Client: Which surface of the target does this nanobody cover?

Consultant: It lies across helices, loops and a little strand on the epoxyqueuosine reductase QueH. Every structure and binding effect we discuss comes from computation rather than experiment.

Client: The target sequence is: MNKTNYQLLLDEIIDGIVKNNLCPSLLMHSCCAPCSSYCLSYLVKYFSITVLYYNPNISPEEEYYKRVAEQQRLIRELPVENKISFVEGKYEPLKFFKMAEGLEDMPEGGERCFKCYEMRQREAAEYASLHGFDYFTTTLSISPHKNAQVLNETGLRLGEEYGVRYLVSDFKKKGGYQKSIQYSREYCLYRQNYCGCIFSKRNQVFVLKRNGDYNG

The starting binder, numbered sequentially rather than by an antibody scheme, is: EVQLLESGGGEVQPGGSLRLSCAASGFTDSTIFMSWYRQAPGKQREWVSVIVGYDVTGYAESVKGRFTISRDNAKNTLYLQMSSLRAEDTAVYYCAKSSLRRIRGITWTYMYWGQGTLVTVKP

Predicted structure:
Amino acid sequence: MNKTNYQLLLDEIIDGIVKNNLCPSLLMHSCCAPCSSYCLSYLVKYFSITVLYYNPNISPEEEYYKRVAEQQRLIRELPVENKISFVEGKYEPLKFFKMAEGLEDMPEGGERCFKCYEMRQREAAEYASLHGFDYFTTTLSISPHKNAQVLNETGLRLGEEYGVRYLVSDFKKKGGYQKSIQYSREYCLYRQNYCGCIFSKRNQVFVLKRNGDYNG
Amino acid sequence: EVQLLESGGGEVQPGGSLRLSCAASGFTDSTIFMSWYRQAPGKQREWVSVIVGYDVTGYAESVKGRFTISRDNAKNTLYLQMSSLRAEDTAVYYCAKSSLRRIRGITWTYMYWGQGTLVTVKP
């Protein structure tokens, strides 16, 4: 059984953008500064990018604002010719906790996490639609622990629901995860060891075995 | 001139099947994103399915498992295979293609629509 190669499809989309001398607008949901570092460096050549930081799963509030500040610093420091815009989404931890009712004991990467991803992708789709973006995407697919197929299927459905194209992706391809580690070192980014939610933190010792990376 | 031409609509009993076709012609840009939408009487047009490239597909929850989108690149034709049809599937079905155009340095998304083909599922 073959798996869909989302990177090949993204390459085809980019080829069309380049051949037609386009620069479409892209709303990029960022889960964290390290994850976005490769994605931004890669895609800024082809898209007019606005980063949306919407991660209601992150607690406590001071961890959230620490990660927001890191995202903004990365955007300022990246040596790219095209300007990258930033939008801080509303910090809505109660919305996340309400979604998680009854799912508190689910394992990492289970139903709670899939609903968390959808919540964040939905906000991106809605924002992109209201503001006339050509595409939206998420940096979540760079994580080796996240299912690119589920993320892309959810993104495509939401894109159609809100009338905006979802930019299919698998950012762990082309060495993207390794490159994100290199960017983290170069820019001294705050490296996280959990996705930021209290349920992931409670399971940190048993689930997180990788240096400074997180599962969401 | 650009054109999307749907065909294959008709009347069918509940549980029946139909196959819709959409012939695309005249486009100078990629048809990599193609979709089906439908509009039931008195309702807003709603998304049914999308295909991106050759094998990346998405479906509205109400049709998932019953409808299959596909394409024939040689004929530049989009298909929607509908099975296990229900009364709520009665609608005019539209083929759609989005295109990106650069006008005065700004990229814009345009949607092109076919004329539609009526599917009626008898109660």
């Amino acid at each position: 059984m073959n798996k869909t190669n989302y990177q090949l499809l993204l390459d085809e989309i980019i080829d069309g953008i380049v051949k037609n001398n386009l620069c479409p607008s892209l709303l990029m949901h960022s889960c964290c500064a390290p994850c976005s570092s490769y994605c931004l460096s890669y895609l800024v050549k082809y898209f007019s990018i606005t980063v949306l930081y919407y991660n209601p799963n992150i607690s406590p509030e001071e961890e959230y604002y620490k990660r927001v500040a890191e995202q903004q610093r990365l955007i300022r420091e990246l040596p790219v010719e095209n300007k990258i815009s930033f939008v801080e989404g509303k910090y809505e931890p109660l919305k996340f906790f309400k979604m998680a009712e009854g799912l508190e004991d689910m394992p990492e990467g289970g139903e709670r996490c899939f609903k968390c991803y959808e919540m964040r992708q939905r906000e991106a789709a809605e924002y992109a639609s209201l503001h006339g973006f050509d595409y939206f995407t998420t940096t979540l697919s760079i994580s080796p622990h996240k299912n690119a197929q589920v993320l892309n299927e959810t993104g495509l459905r939401l894109g159609e629901e809100y009338g905006v194209r979802y930019l299919v992706s698998d950012f762990k391809k082309k060495g993207g995860y390794q490159k994100s580690i290199q960017y983290s070192r170069e820019y001294c980014l705050y490296r996280q060891n959990y996705c930021g939610c209290i349920f992931s933190k409670r399971n940190q010792v048993f689930v997180l075995k990788r240096n400074g990376d997180y599962n969401g | 001139e650009v054109q999307l031409l749907e065909s294959g609509g008709g009347e069918v009993q509940p549980g029946g099947s139909l196959r819709l076709s959409c012939a695309a012609s005249g486009f100078t840009d990629s048809t990599i994103f193609m979709s089906w939408y439908r509009q039931a009487p008195g309702k807003q047009r709603e998304w049914v399915s999308v295909i991106v490239g050759y094998d990346v597909t998405g479906y509205a929850e109400s049709v998932k498992g019953r409808f299959t989108i596909s394409r024939d690149n040689a004929k530049n034709t989009l298909y929607l295979q509908m099975s296990s049809l229900r009364a709520e599937d009665t609608a005019v079905y539209y083929c759609a293609k989005s295109s990106l155009r650069r006008i005065r340095g700004i990229t814009w998304t345009y949607m092109y629509w076919g004329q539609g083909t009526l599917v009626t599922v008898k109660p």

Each candidate is compared with the template, our best design so far. Binder Thr107, in CDR3, hydrogen-bonds to the backbone of target Cys23 and rests against Pro24. Does Thr107→Met help or hurt?

Consultant: It hurts predicted binding badly, and no reliable pose emerges. Methionine is longer and lacks a hydroxyl, so it probably fits poorly against this loop.

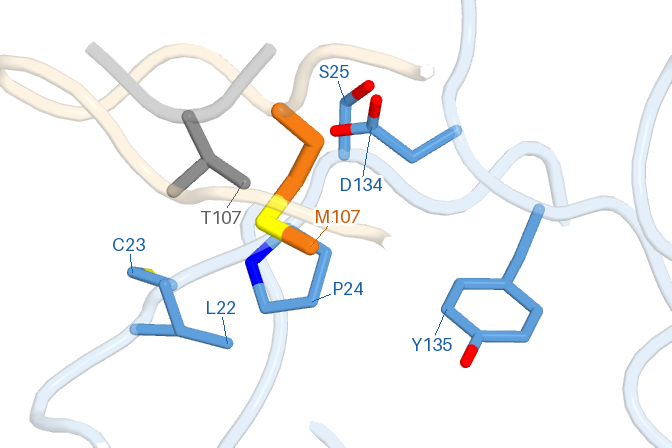
Thr107→Met overlaid on the template's pose near target Cys23 and Pro24, with the old side chain gray, the new one orange and target residues blue. Each close-up shows one of several predicted models, with close polar atoms joined by dashes; a bond that most other predictions lack is treated as absent in the text.

Client: Binder Val52, in CDR2, sits against target Leu9. Tell me whether Val52→Asn leaves binding better or worse.

Consultant: Far worse, by prediction. The binder has no convincing placement, perhaps because a polar amide is a poor partner for leucine.

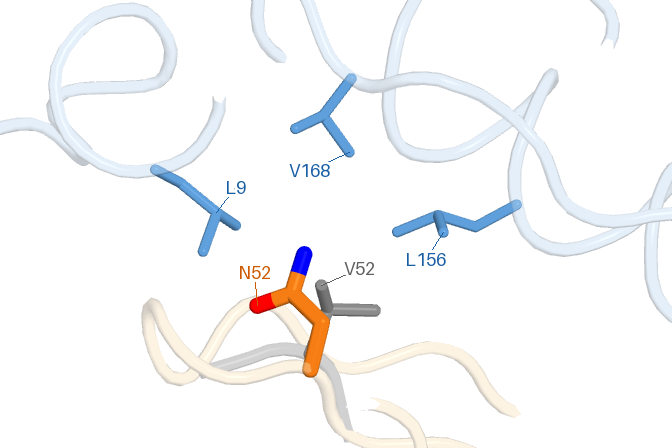
Val52→Asn overlaid on the template's pose near target Leu9, Leu156 and Val168.

Client: Binder Met111, in CDR3, makes no consistent contact. Tighter or looser after Met111→Arg?

Consultant: Much tighter in the model, so this becomes the template. Arg111 forms a salt bridge with target Glu160, and that charge pairing is the likely reason. Binder Thr107 also gains packing with target Leu22 and Cys23, and binder Leu100 trades target Tyr135 for Arg165, although binder Ser98 loses its hydrogen bonding to Arg165.

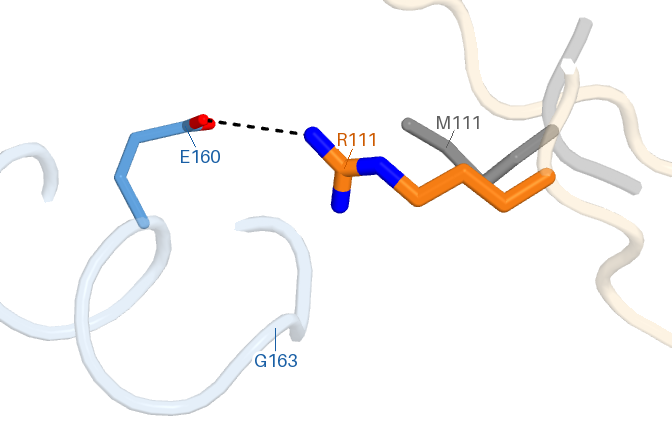
Met111→Arg beside target Glu160 and Gly163.

Client: Binder Gly53, in CDR2, only grazes target Leu9. Would Gly53→Leu strengthen the grip?

Consultant: No, the predicted grip weakens sharply, leaving the pose uncertain. There may be no room for leucine, or the loop may need glycine's flexibility.

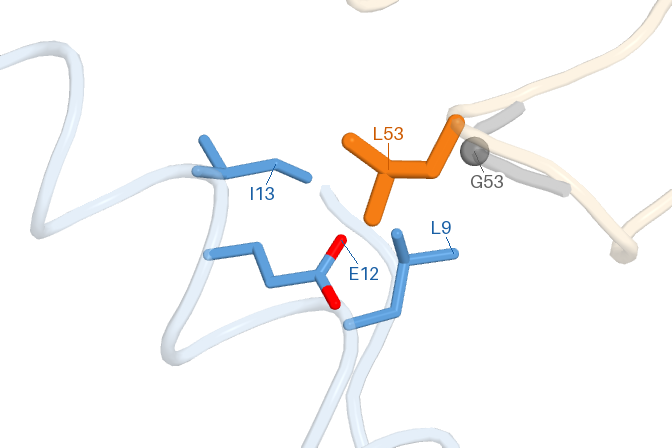
Gly53→Leu overlaid on the template's pose near target Leu9, Glu12 and Ile13.

Client: Binder Leu100, in CDR3, nestles among target Leu22, Pro24, Asp134 and Arg165. Does Leu100→Val help or hurt?

Consultant: It is predicted to hurt greatly, with no dependable pose. Valine is still hydrophobic, but probably too short to fill that space.

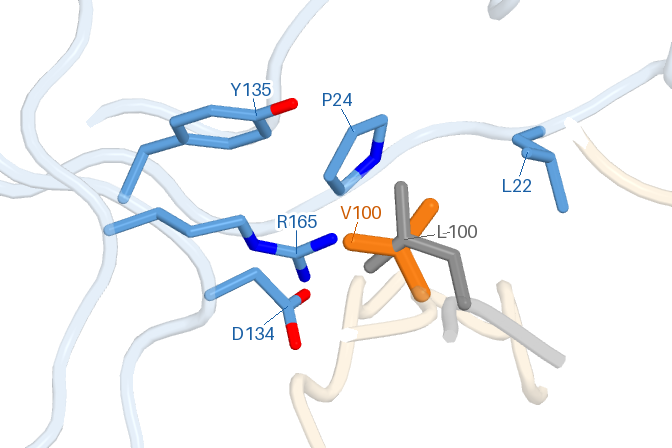
Leu100→Val overlaid on the template's pose near target Leu22, Pro24 and Asp134.

Client: Binder Arg111 pairs with target Glu160. Does Arg111→Asn leave binding better or worse?

Consultant: Worse, as computed. Asn111 holds no lasting contact, and binder Leu100 loses target Arg165, though binder Ser98 regains a backbone hydrogen bond to that arginine. Asparagine apparently lacks the reach and charge that suit Glu160, so Arg111 stays.

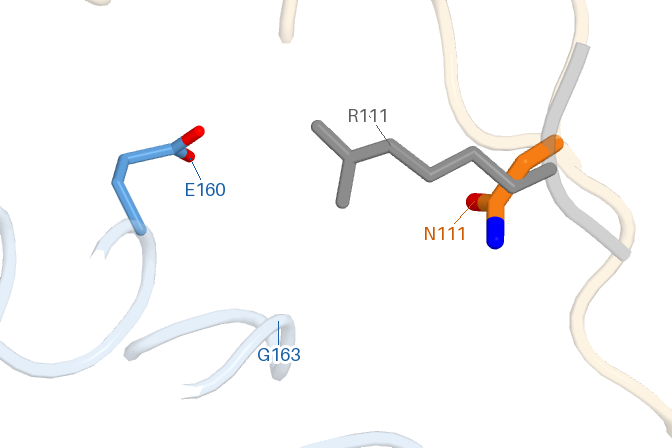
Arg111→Asn beside target Glu160 and Gly163.

Client: Binder Arg102, in CDR3, hydrogen-bonds to the backbone and side chain of target Asn21. Tighter or looser after Arg102→Leu?

Consultant: Far looser, the prediction says, and the placement becomes unreliable. Leucine's side chain cannot donate hydrogen bonds, which may cost the loop an anchor.

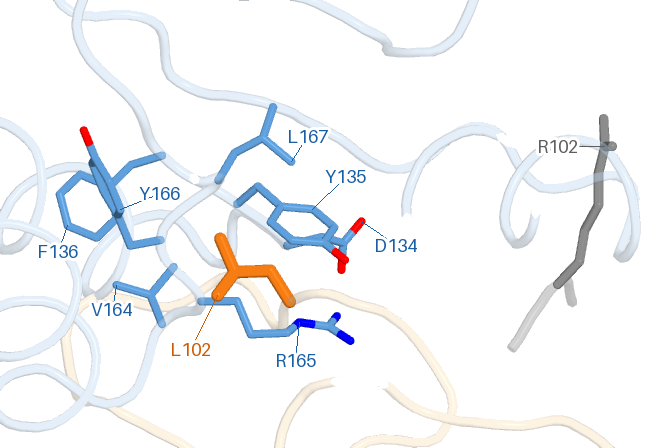
Arg102→Leu overlaid on the template's pose, with target Asp134, Tyr135 and Arg165.

Client: Back to binder Val52, against target Leu9. Would Val52→Ile strengthen the grip?

Consultant: No, the modelled grip is much weaker, with no trustworthy pose. Isoleucine keeps valine's chemistry and adds just one carbon, which suggests a close fit here.

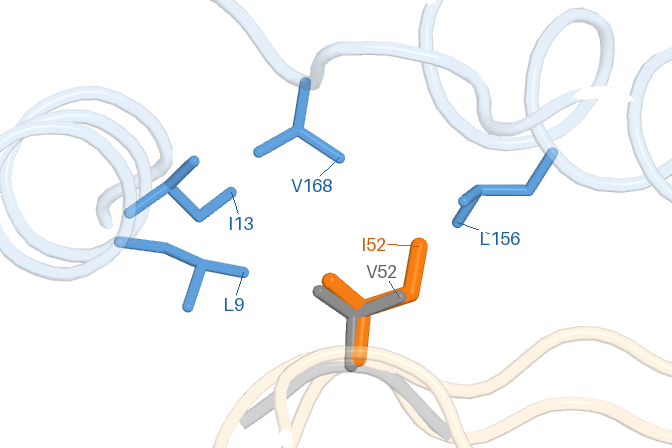
Val52→Ile overlaid on the template's pose near target Leu9, Ile13 and Leu156.

Client: Binder Thr107 now lies along target Leu22, Cys23 and Pro24, still hydrogen-bonded to the Cys23 backbone. Does Thr107→Ile help or hurt?

Consultant: It hurts predicted binding severely, and the pose is unresolved. Isoleucine keeps threonine's branching but, like methionine, is larger and has no hydroxyl. Small size, polarity or both seem to matter.

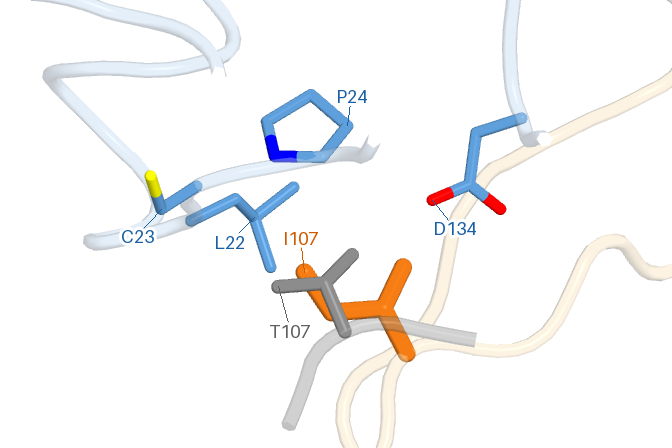
Thr107→Ile with target Leu22, Cys23 and Pro24.

Client: Binder Leu100 still contacts target Leu22, Pro24, Asp134 and Arg165. Tell me whether Leu100→Ile makes binding better or worse.

Consultant: Far worse in the model, without a credible pose. Isoleucine matches leucine in size but branches nearer the backbone, as valine does, so shape probably matters beyond size alone.

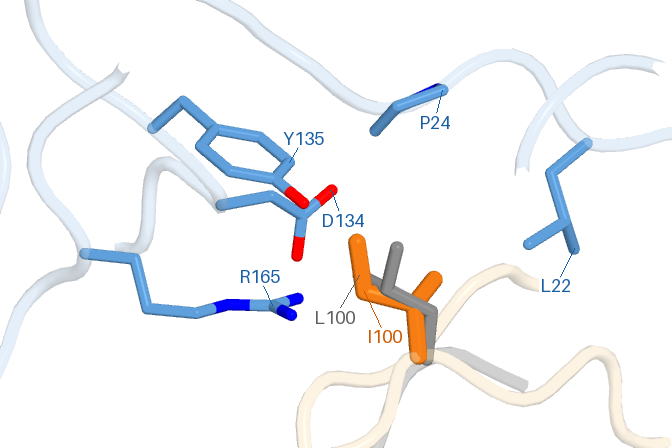
Leu100→Ile with target Leu22, Pro24, Asp134 and Arg165.

Client: Binder Trp108, in CDR3, just brushes target Asp134. Tighter or looser after Trp108→Arg?

Consultant: Tighter, by prediction, and Arg108 joins Arg111 in the template. It too only brushes Asp134, while binder Phe33 loses its packing with target Tyr135. The contacts don't explain the gain, though longer-range attraction to the aspartate is possible.

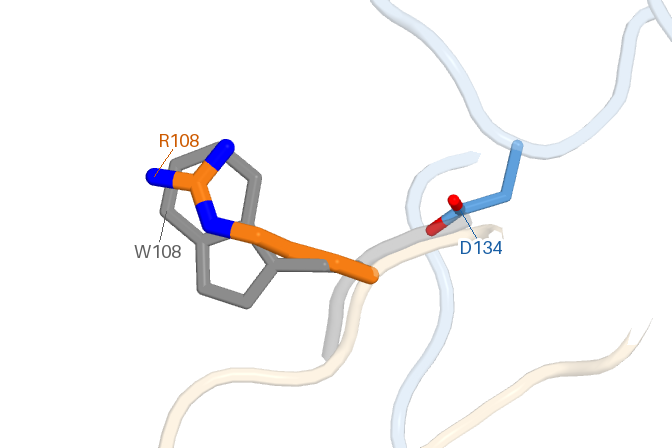
Trp108→Arg beside target Asp134.

Client: Binder Gly58, in CDR2, has no regular partner on the target. Would Gly58→Ala strengthen the grip?

Consultant: No, predicted binding stays roughly where it was, and the template keeps glycine. The added methyl skims target Glu153 and Leu156, presumably too lightly to matter.

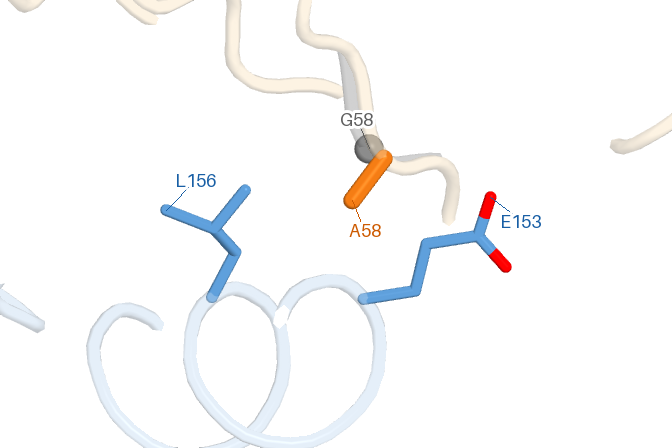
Gly58→Ala beside target Glu153 and Leu156.

Client: Binder Ile32, in CDR1, leans on target Leu9 and Glu12. Does Ile32→Asp help or hurt?

Consultant: It helps predicted binding, so the template takes this mutation too. Asp32 gives up that packing and only lightly meets target Arg165. However, binder Thr31 now rests on target Ile13, binder Phe33 trades target Leu156 for Tyr135, and target Arg165 gains a backbone hydrogen bond with binder Ser98 while losing a hydrogen bond with binder Thr109. The benefit may come from this resettling, or from placing negative charge near the arginine.

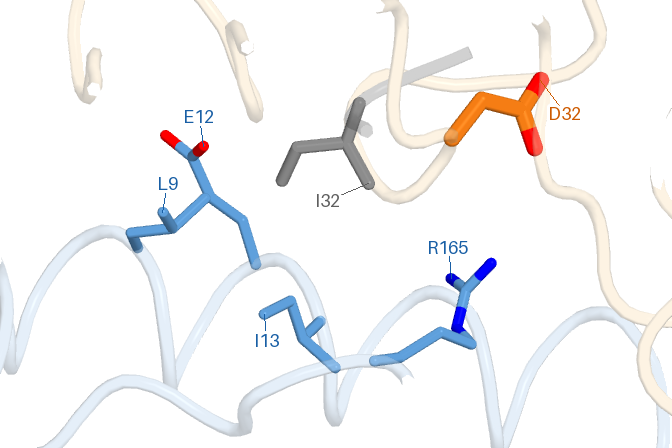
Ile32→Asp with target Leu9, Glu12, Ile13 and Arg165.

Client: In this template, binder Val52 still meets target Leu9. Is binding better or worse with Val52→Thr?

Consultant: Much worse, as modelled. Thr52 loses Leu9 and merely grazes target Leu156. Binder Tyr54 replaces Thr31 against target Ile13, and binder Val56 and Thr109 lose packing with target Tyr6 and Arg165, respectively. Threonine has nearly valine's shape, so its hydroxyl is the likely problem in these hydrophobic surroundings.

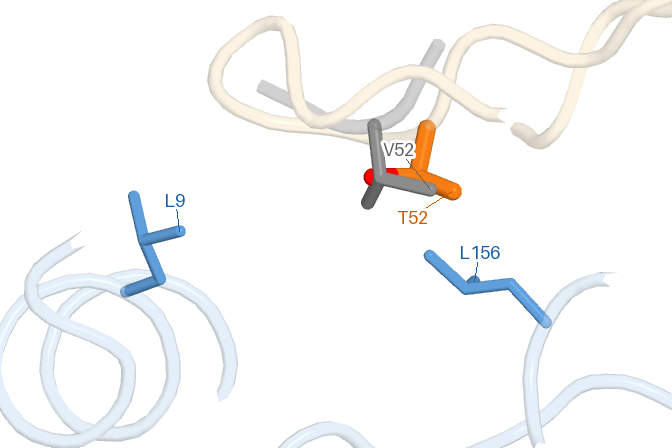
Val52→Thr with target Leu9 and Leu156.

Client: At that same contact with target Leu9, tighter or looser after Val52→Tyr?

Consultant: Far looser is the prediction. Tyr52 reaches target Ile13, Leu156 and Val168 instead, while binder Thr31, Phe33 and Val56 lose target Ile13, Tyr135 and Tyr6, respectively. The large ring seems to make its contacts at its neighbors' expense.

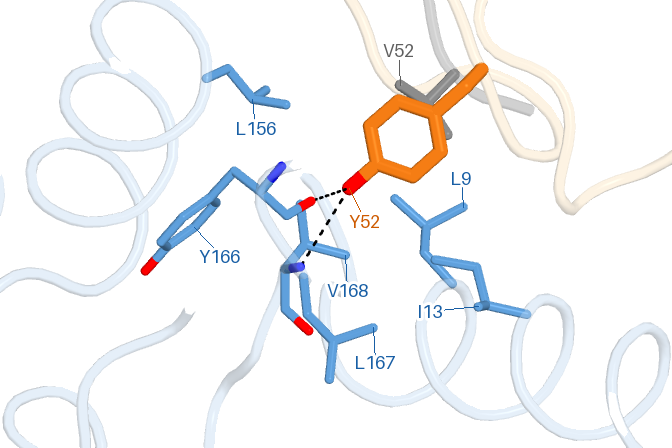
Val52→Tyr with target Leu9, Ile13, Leu156 and Val168.

Client: Would Val52→Lys, replacing the valine beside target Leu9, strengthen the grip?

Consultant: No, it greatly weakens the expected grip, and no clear pose results. Lysine probably brings both too much length and an unpaired charge to a hydrophobic patch.

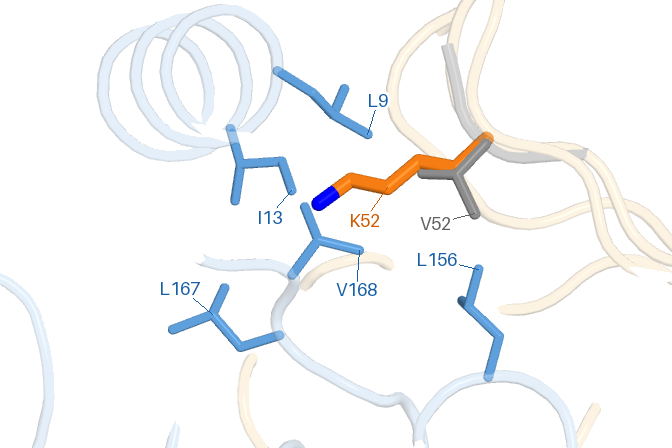
Val52→Lys overlaid on the template's pose near target Leu9, Ile13 and Leu156.

Client: Which design comes out best overall?

Consultant: The one carrying Ile32→Asp + Trp108→Arg + Met111→Arg. It is predicted to bind far better than the start, with a confidently modelled interface. Its sequence is: EVQLLESGGGEVQPGGSLRLSCAASGFTDSTDFMSWYRQAPGKQREWVSVIVGYDVTGYAESVKGRFTISRDNAKNTLYLQMSSLRAEDTAVYYCAKSSLRRIRGITRTYRYWGQGTLVTVKP

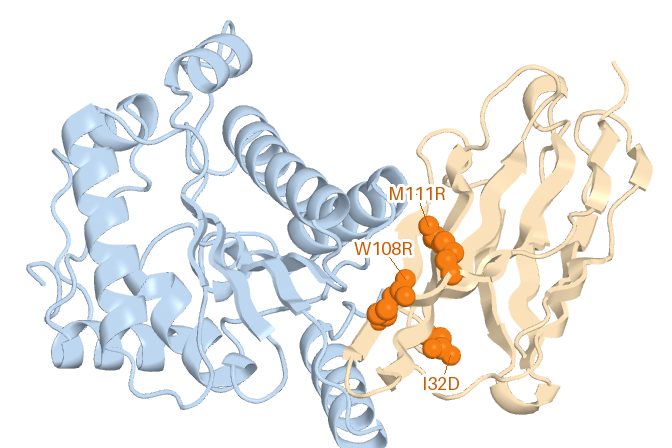
The whole final complex, with the target pale blue, the binder pale orange and side chains that differ from the start as orange spheres.

Client: So what does this target want from a binder?

Consultant: The predictions favor complementary charges around closely fitted packing. Target Glu160 takes a salt bridge from binder Arg111, hydrogen bonds from binder Ser35 and Tyr37, and packing from binder Trp47 and Val50. Binder Phe33, Ser98 and Thr109 engage the patch around target Asp134, Tyr135 and Arg165, though no candidate varies them. Near that patch, binder Asp32 and Arg108 are favored despite little direct contact.

Along the target loop from Asn21 to Pro24, the predictions favor the binder's hydrogen-bonding Arg102, small polar Thr107 and the particular shape of Leu100. Against target Leu9, they favor a small hydrophobic valine at binder position 52, with glycine beside it. In the binder, they argue against bulk or polarity at 52, leucine at 53 or 102, branching near the backbone at 100, larger hydrophobic residues at 107, and an uncharged side chain at 111.